# Mutating a minibinder against a YbjN domain-containing protein

The starting design is a helical minibinder of 81 residues that rests its second and third helices against a YbjN domain-containing protein from Actinomycetes.

Target sequence: MSVPFAVPNDECTPYPLTFERLLSHVHEMGYELDVIAEGRAAGAVFDSVPFLISIDQSGRFLSIRAMWETGLDVPRSTRPLFAAADSWNREKYFPTVYSMPSEQGTSIVFADFVLDTAAGVSKDQLTQNVSAGVSTGISAIEYMKQAAEQTLGWTDPRAK

Starting design: SLSRRERVLANLPEVLQRVTNYLRSQGISDFLIKAVLVMIDAFFAGEDDSEYMFDLFIRNLARYLKLNPEQAQQLKDIFSS

Here is the predicted structure of the unmutated complex.
């Protein structure tokens, strides 16, 4: 339950982030979101990369998560994907990259960008952090795809 | 003397049970634990037994499960006994 608040007239004053505010703001940025869980999570595709954009149960943490279903067999791909993710994580502040098995026995790669909004966020801050989460998530997934091409023979099924 | 990989594979059911018990004690859901157990099987089936690769395995699990450093160390210790 949130306390009612005034919306500032300027772009620099922080105020509370709600899921409704997040949806409206991202829509104004020109992005289309698909609500997956009312009040908590929405899906999107940016540059052919699927994303989950969510606010956690506490209402404090905004998560912008890129995802890549590799189709690569888990036993064969696990160690090369760990090494590639480590290479990214050592050189970049965000997003954080890791991999886990799918139910189909193939590897899924995740790239997580998390913002702590306990002190609120300004309109400018929200624009900058959503843009950074999306652009760096795309870059991280492309990095991982290139690594998988080189070490595992992965081919992009959408390549022509 | 047996490597970590050889000790884990020789005692795999016990290792998996200890991981399950520990993660449940930390509030990790059975859904997430199931994925972790699949990753353990996949990781130890591979032949690279280096400390470097083992550290990456532990870090990857900690990121997935959102473990703090103490929790990650406790998880790591299960594979070392």

All structures here are generated by a model, and all effects on binding are predicted by scoring them, not measured.

The interface centres on the target's Phe82, which is surrounded by binder residues Met39, Phe43, Met53, Leu56, Phe57 and Asn60. On one side, the binder's Phe43 and Asp48 form backbone hydrogen bonds to the target's Arg79. On the other, binder residues Val38, Leu61, Arg63 and Tyr64 cover a target strand running from Thr96 to Pro101, and the binder's Lys66 pairs with the target's Asp112.

Each variant is made from and compared with the reference, the best design so far, which is initially the starting design.

## E47L/N60Q

With E47L/N60Q, predicted affinity falls sharply. In the reference, the binder's loop residue Glu47 only grazes the target's Arg79, whereas Asn60 on helix 3 lies against target residues Phe82 and Tyr98 and hydrogen bonds to the backbone of Ser99. Glutamine's extra methylene may push the amide out of register, but the variant cannot be placed reliably on the target, so this remains an inference.

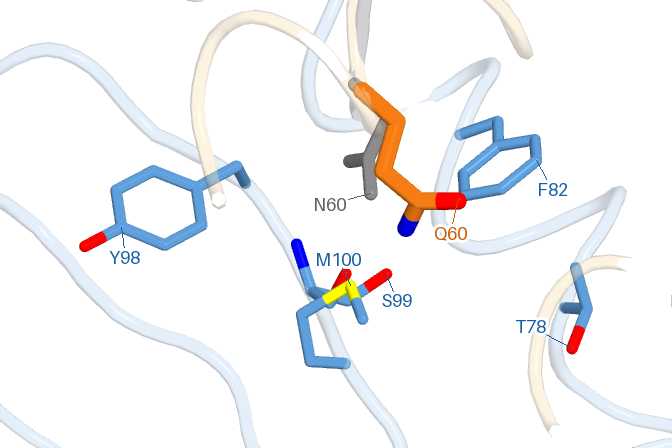
N60Q, laid onto the reference pose, with the old side chain gray, the new one orange and target residues including Phe82, Tyr98 and Ser99 blue. Dashes in these pictures mark polar contacts in a single prediction; the text goes by what most predictions agree on, which may be fewer bonds.

## M39L/R63N

The M39L/R63N variant is far superior by the score and becomes the reference. On helix 2, Leu39 keeps methionine's contacts with the target's Phe82, Met100 and Pro101 but gives up Thr78. On helix 3, Asn63 meets the target's Thr96 and Tyr98, as arginine did. The contacts do not explain so large a gain, although shorter side chains may lose less freedom on binding.

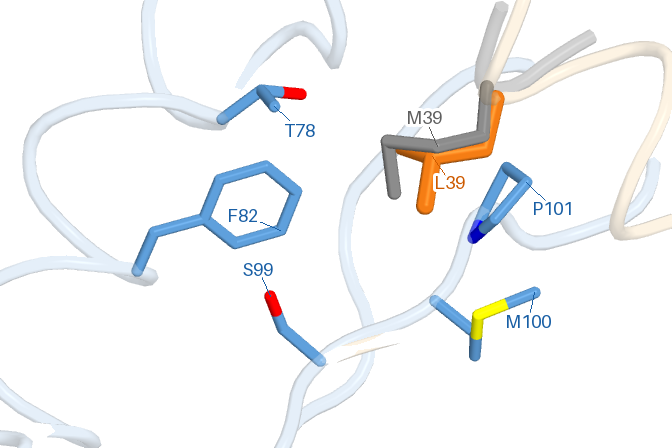
M39L beside the target's Thr78, Phe82, Met100 and Pro101.

## L39M/Y52F

Combining L39M with Y52F leaves predicted affinity about the same, and the reference stands. The restored Met39 regains the target's Thr78. Binder position 52, which brushes the target's Ala83 and Asp86 as tyrosine, brushes only Asp86 as phenylalanine. Unless these mutations offset each other, methionine and leucine serve about equally at 39, which points indirectly to R63N as the source of the preceding gain.

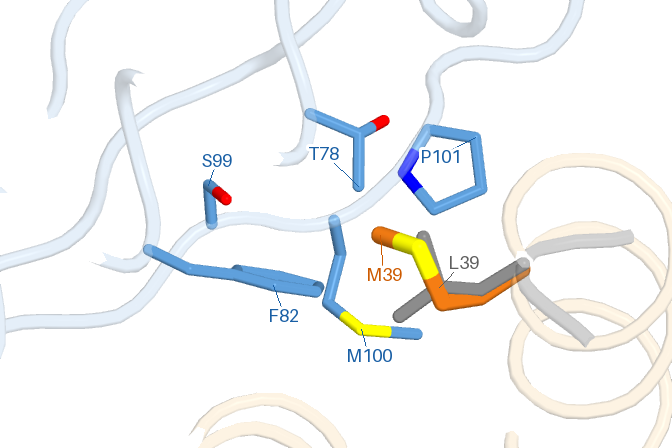
L39M with target residues Thr78, Phe82, Met100 and Pro101.

## G46D/Y52V/L56A

G46D/Y52V/L56A is far inferior by the score. The binder's Asp46 makes fuller contact with the target's Arg79 than glycine did, while Val52 loses an already marginal contact. Leu56 on helix 3 spans the target's Phe82, Ala83 and Asp86, but alanine reaches only Asp86. The binder's Asp48 and Met53 also lose packing, against target Arg79 and Phe82 respectively. Uncovering Phe82 is a plausible cause, though no mutation is tested alone.

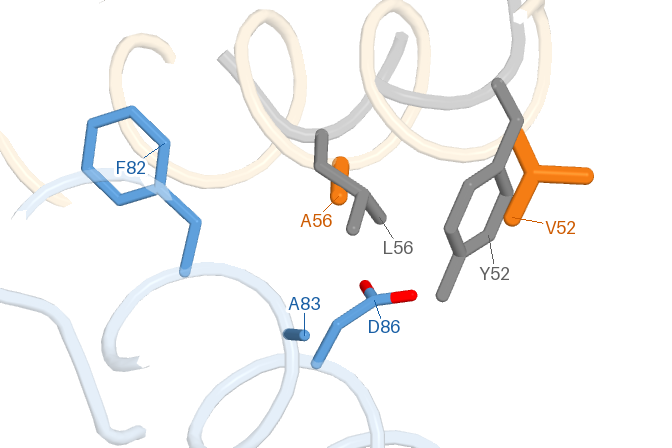
L56A and Y52V near the target's Phe82, Ala83 and Asp86.

## L39S/Y64V

Predicted affinity falls with L39S/Y64V. The binder's Val64 still meets the target's Tyr98 and Met100, as tyrosine did. Ser39, however, loses the target's Met100 and only skims Phe82 and Pro101. A small polar side chain probably fills this hydrophobic patch poorly, and the smaller surface of valine may add to the cost.

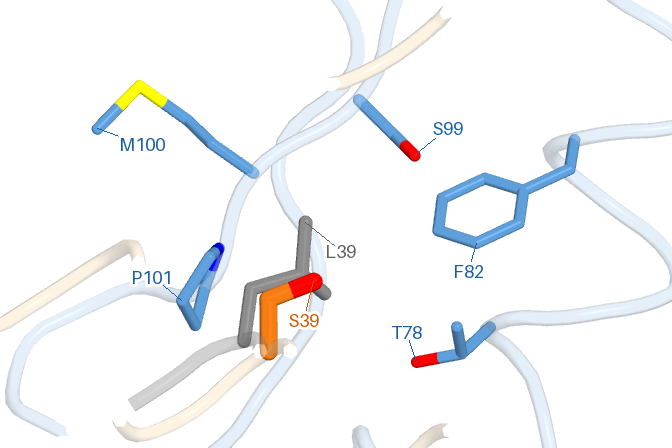
L39S facing target residues Phe82, Met100 and Pro101.

## A35W/F43E

A35W/F43E brings a large fall in predicted affinity. On helix 2, Ala35 lightly touches the target's Met100 and Pro101, whereas tryptophan spreads across Pro101, Ser102 and Glu103. The binder's Glu43 keeps the backbone hydrogen bond to the target's Arg79 and adds a salt bridge, but the ring's packing against Arg79 and Phe82 is gone. An ion pair may be a poor exchange for that nonpolar surface, or the bulky tryptophan may itself be unfavourable.

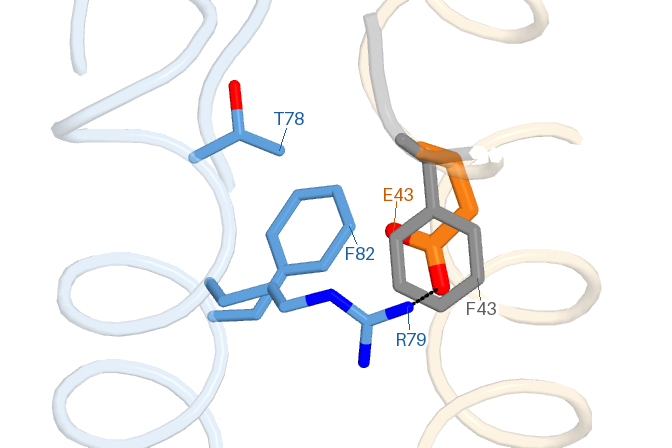
F43E alongside the target's Thr78, Arg79 and Phe82.

## L16K/N21D/S80N

By the score, L16K/N21D/S80N is superior, and all three mutations are carried forward. Binder positions 16 and 21 lie on helix 1 and position 80 on helix 4, and none has a lasting contact with the target before or after. The contacts therefore offer no explanation, though an effect on the binder's own fold is possible.

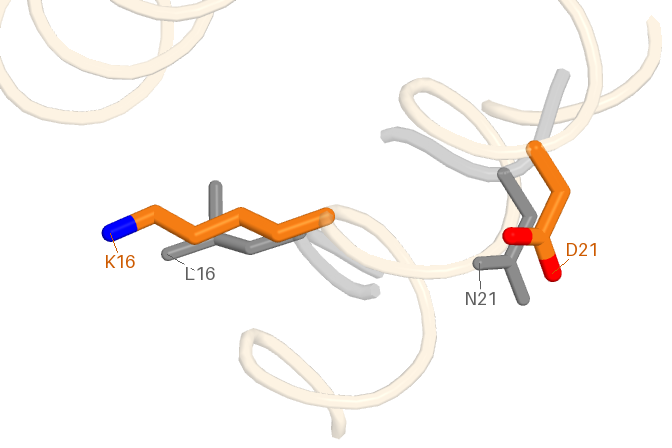
L16K and N21D, with no target residue near enough to be drawn.

## L39M/M53Y/N63H

L39M/M53Y/N63H scores about level with the reference and is not adopted. The binder's Met39 touches the same target residues as leucine, and His63 the same as asparagine. Tyr53 retains the target's Arg79 but loses Phe82, while the binder's Leu61 gains contact with the target's Met100. These positions appear to allow some latitude, consistent with the earlier exchange of leucine for methionine at 39.

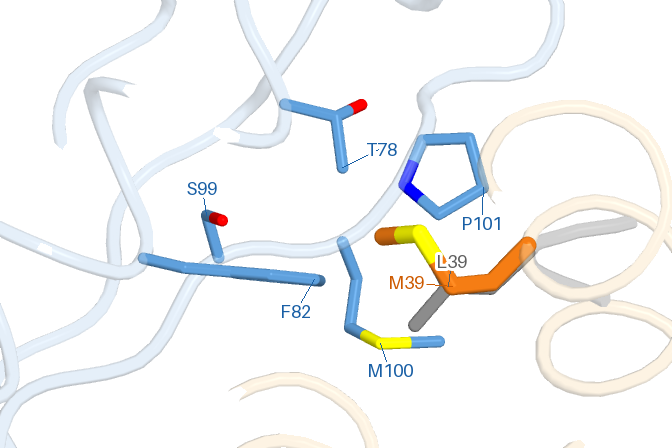
L39M next to the target's Phe82, Met100 and Pro101.

## L39I/F57L/N63V

For L39I/F57L/N63V, predicted affinity falls steeply. The binder's Ile39 keeps the target's Phe82 and Pro101 but loses Met100, and Leu57 scarcely reaches the Phe82 ring against which Phe57 rested. Val63 preserves the contacts with target Thr96 and Tyr98. Other contacts shift, including the loss of binder Met53 from target Phe82. All three new residues are hydrophobic, which suggests that shape matters too: branching near the backbone or removing a ring can spoil a close fit.

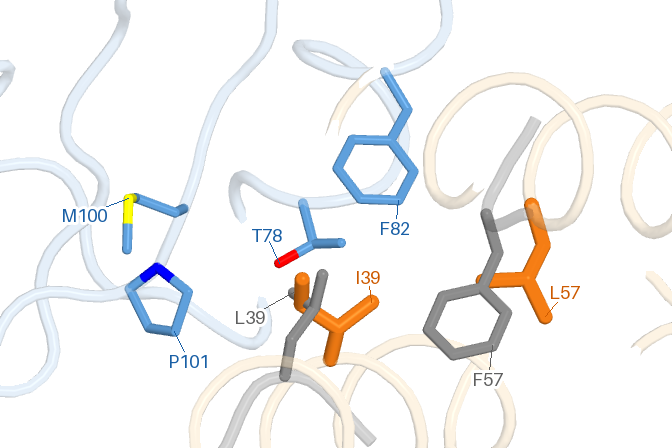
L39I and F57L with the target's Phe82, Met100 and Pro101.

## L56F/R59Y

The L56F/R59Y pair on helix 3 is far inferior by the score. Phe56 keeps the target's Phe82 and Asp86 but trades Ala83 for Ala85. Tyr59 reaches the target's Thr96 and escapes arginine's like-charge approach to target Arg90, yet forfeits its salt bridge with Asp86. The binder's Asp48 and Asn63 also lose some packing. Added bulk, the missing ion pair or both may be responsible.

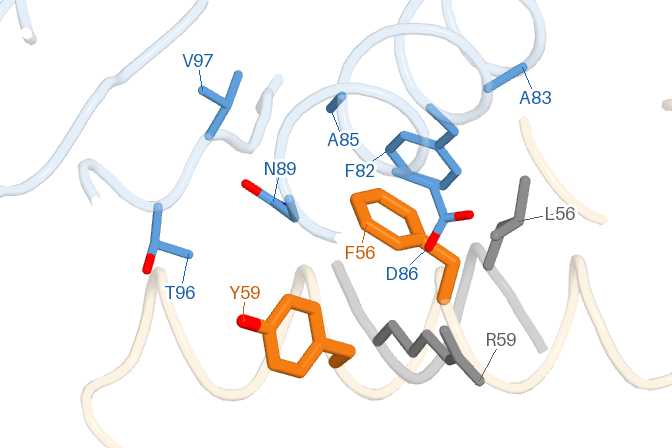
L56F and R59Y among target residues including Phe82, Ala85, Asp86 and Thr96.

## A35P/G46D

Predicted affinity rises with A35P/G46D, making this variant the reference. The binder's Pro35 settles against the target's Pro101, which alanine only grazed. In the binder's loop, Asp46 turns a glancing contact with the target's Arg79 into packing and a salt bridge, and Asp48 now pairs with the same arginine. Two carboxylates should suit this positive site, although the credit cannot be divided between the mutations. The result also suggests that G46D was not the main liability in G46D/Y52V/L56A.

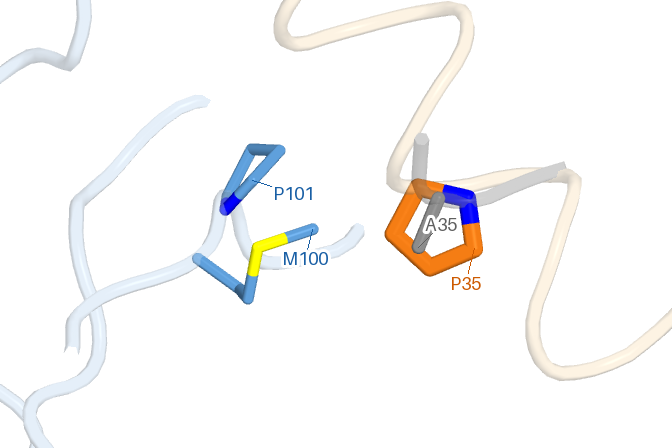
A35P beside target residues Met100 and Pro101.

## D46S/L56M/L61R

D46S/L56M/L61R is far inferior by the score. No dependable binding arrangement emerges, so only the reference contacts can guide interpretation. Ser46 removes a charge that paired with the target's Arg79, Met56 alters a side chain resting on target Phe82, and Arg61 puts a charge where leucine met target Met100. Any of these could contribute.

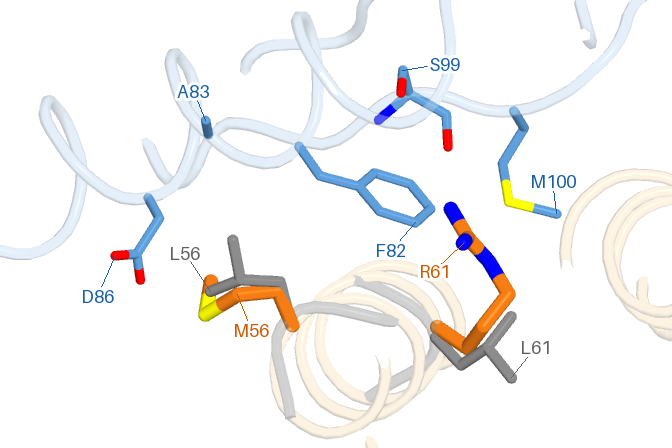
L56M and L61R, laid onto the reference pose, near the target's Phe82, Asp86 and Met100.

## F43L/L61A

With F43L/L61A, predicted affinity falls. The binder's Leu43 retains the backbone hydrogen bond to the target's Arg79 but loses the packing against Arg79 and Phe82, and Ala61 no longer reaches the target's Met100. Both mutations remove nonpolar contact. Leucine and glutamate lose the same packing at 43, suggesting that the aromatic ring matters, although neither is tested alone.

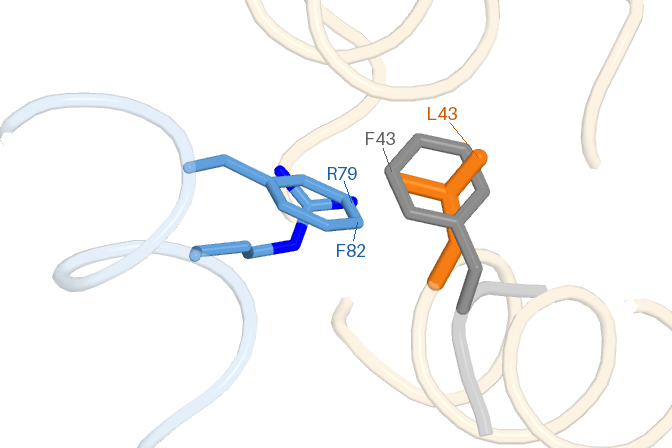
F43L with the target's Arg79 and Phe82.

## S3R/V38R/M53F

Predicted affinity is essentially unchanged by S3R/V38R/M53F, so the reference is kept. Binder position 3 stays off the interface, and Phe53 lies against the target's Arg79 as methionine did. Arg38 keeps valine's contact with the target's Pro101, hydrogen bonds to its backbone and extends to Glu103. These gains may be cancelled by losses elsewhere, as the binder's Pro35 gives up its packing and Asp48 its salt bridge.

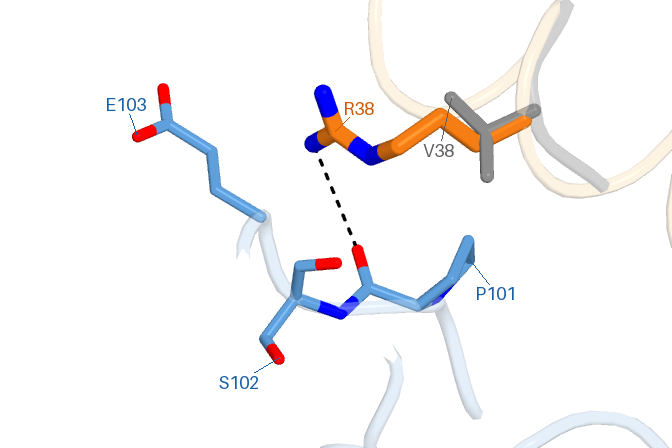
V38R beside the target's Pro101, Ser102 and Glu103.

## L56K/N60F

L56K/N60F produces a large fall in predicted affinity, and the variant's position on the target is uncertain. Lys56 introduces a charge where leucine covered the target's Phe82, and the Phe60 side chain cannot reproduce asparagine's hydrogen bond to target Ser99. Both variants that replace Asn60 lack a reliable pose, which hints that it helps to align the binder, though each carries a second mutation.

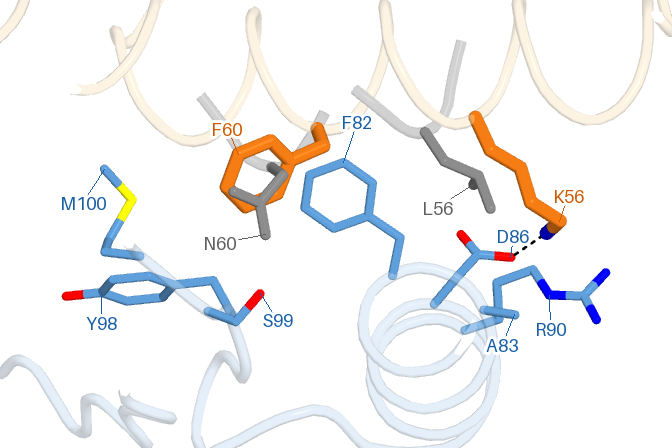
N60F and L56K, laid onto the reference pose, with the target's Phe82, Asp86, Tyr98 and Ser99.

## L16K/N21D/A35P/M39L/G46D/R63N/S80N

The best design overall combines M39L/R63N, L16K/N21D/S80N and A35P/G46D. It is far superior to the start by the score, and its interface is predicted with confidence.

Final design: SLSRRERVLANLPEVKQRVTDYLRSQGISDFLIKPVLVLIDAFFADEDDSEYMFDLFIRNLANYLKLNPEQAQQLKDIFNS

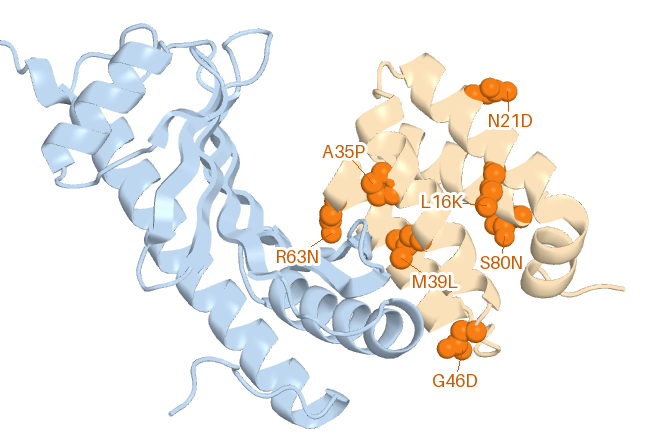
The final complex, with the target pale blue, the binder pale orange and side chains that differ from the start as orange spheres.

## What the target wants from a binder

The predictions favour a closely fitted hydrophobic surface over the target's Phe82, Met100 and Pro101. The binder supplies it with leucine or methionine at 39, phenylalanine at 43 and 57, and leucine at 56 and 61, with Pro35 at the edge.

Around this core, they favour matched polar partners: binder Asn60 for the backbone of target Ser99, binder Asp46 and Asp48 for target Arg79, and binder Arg59 for target Asp86. At binder position 63, asparagine or histidine appears preferable to arginine, while positions 38, 52 and 53 seem to accept some variation.

Because the mutations come in groups, these preferences are inferences. Taken together, they argue against shrinking or charging the core side chains, enlarging residues 56 or 60, and trading coverage of the target's Phe82 for extra contacts at the rim.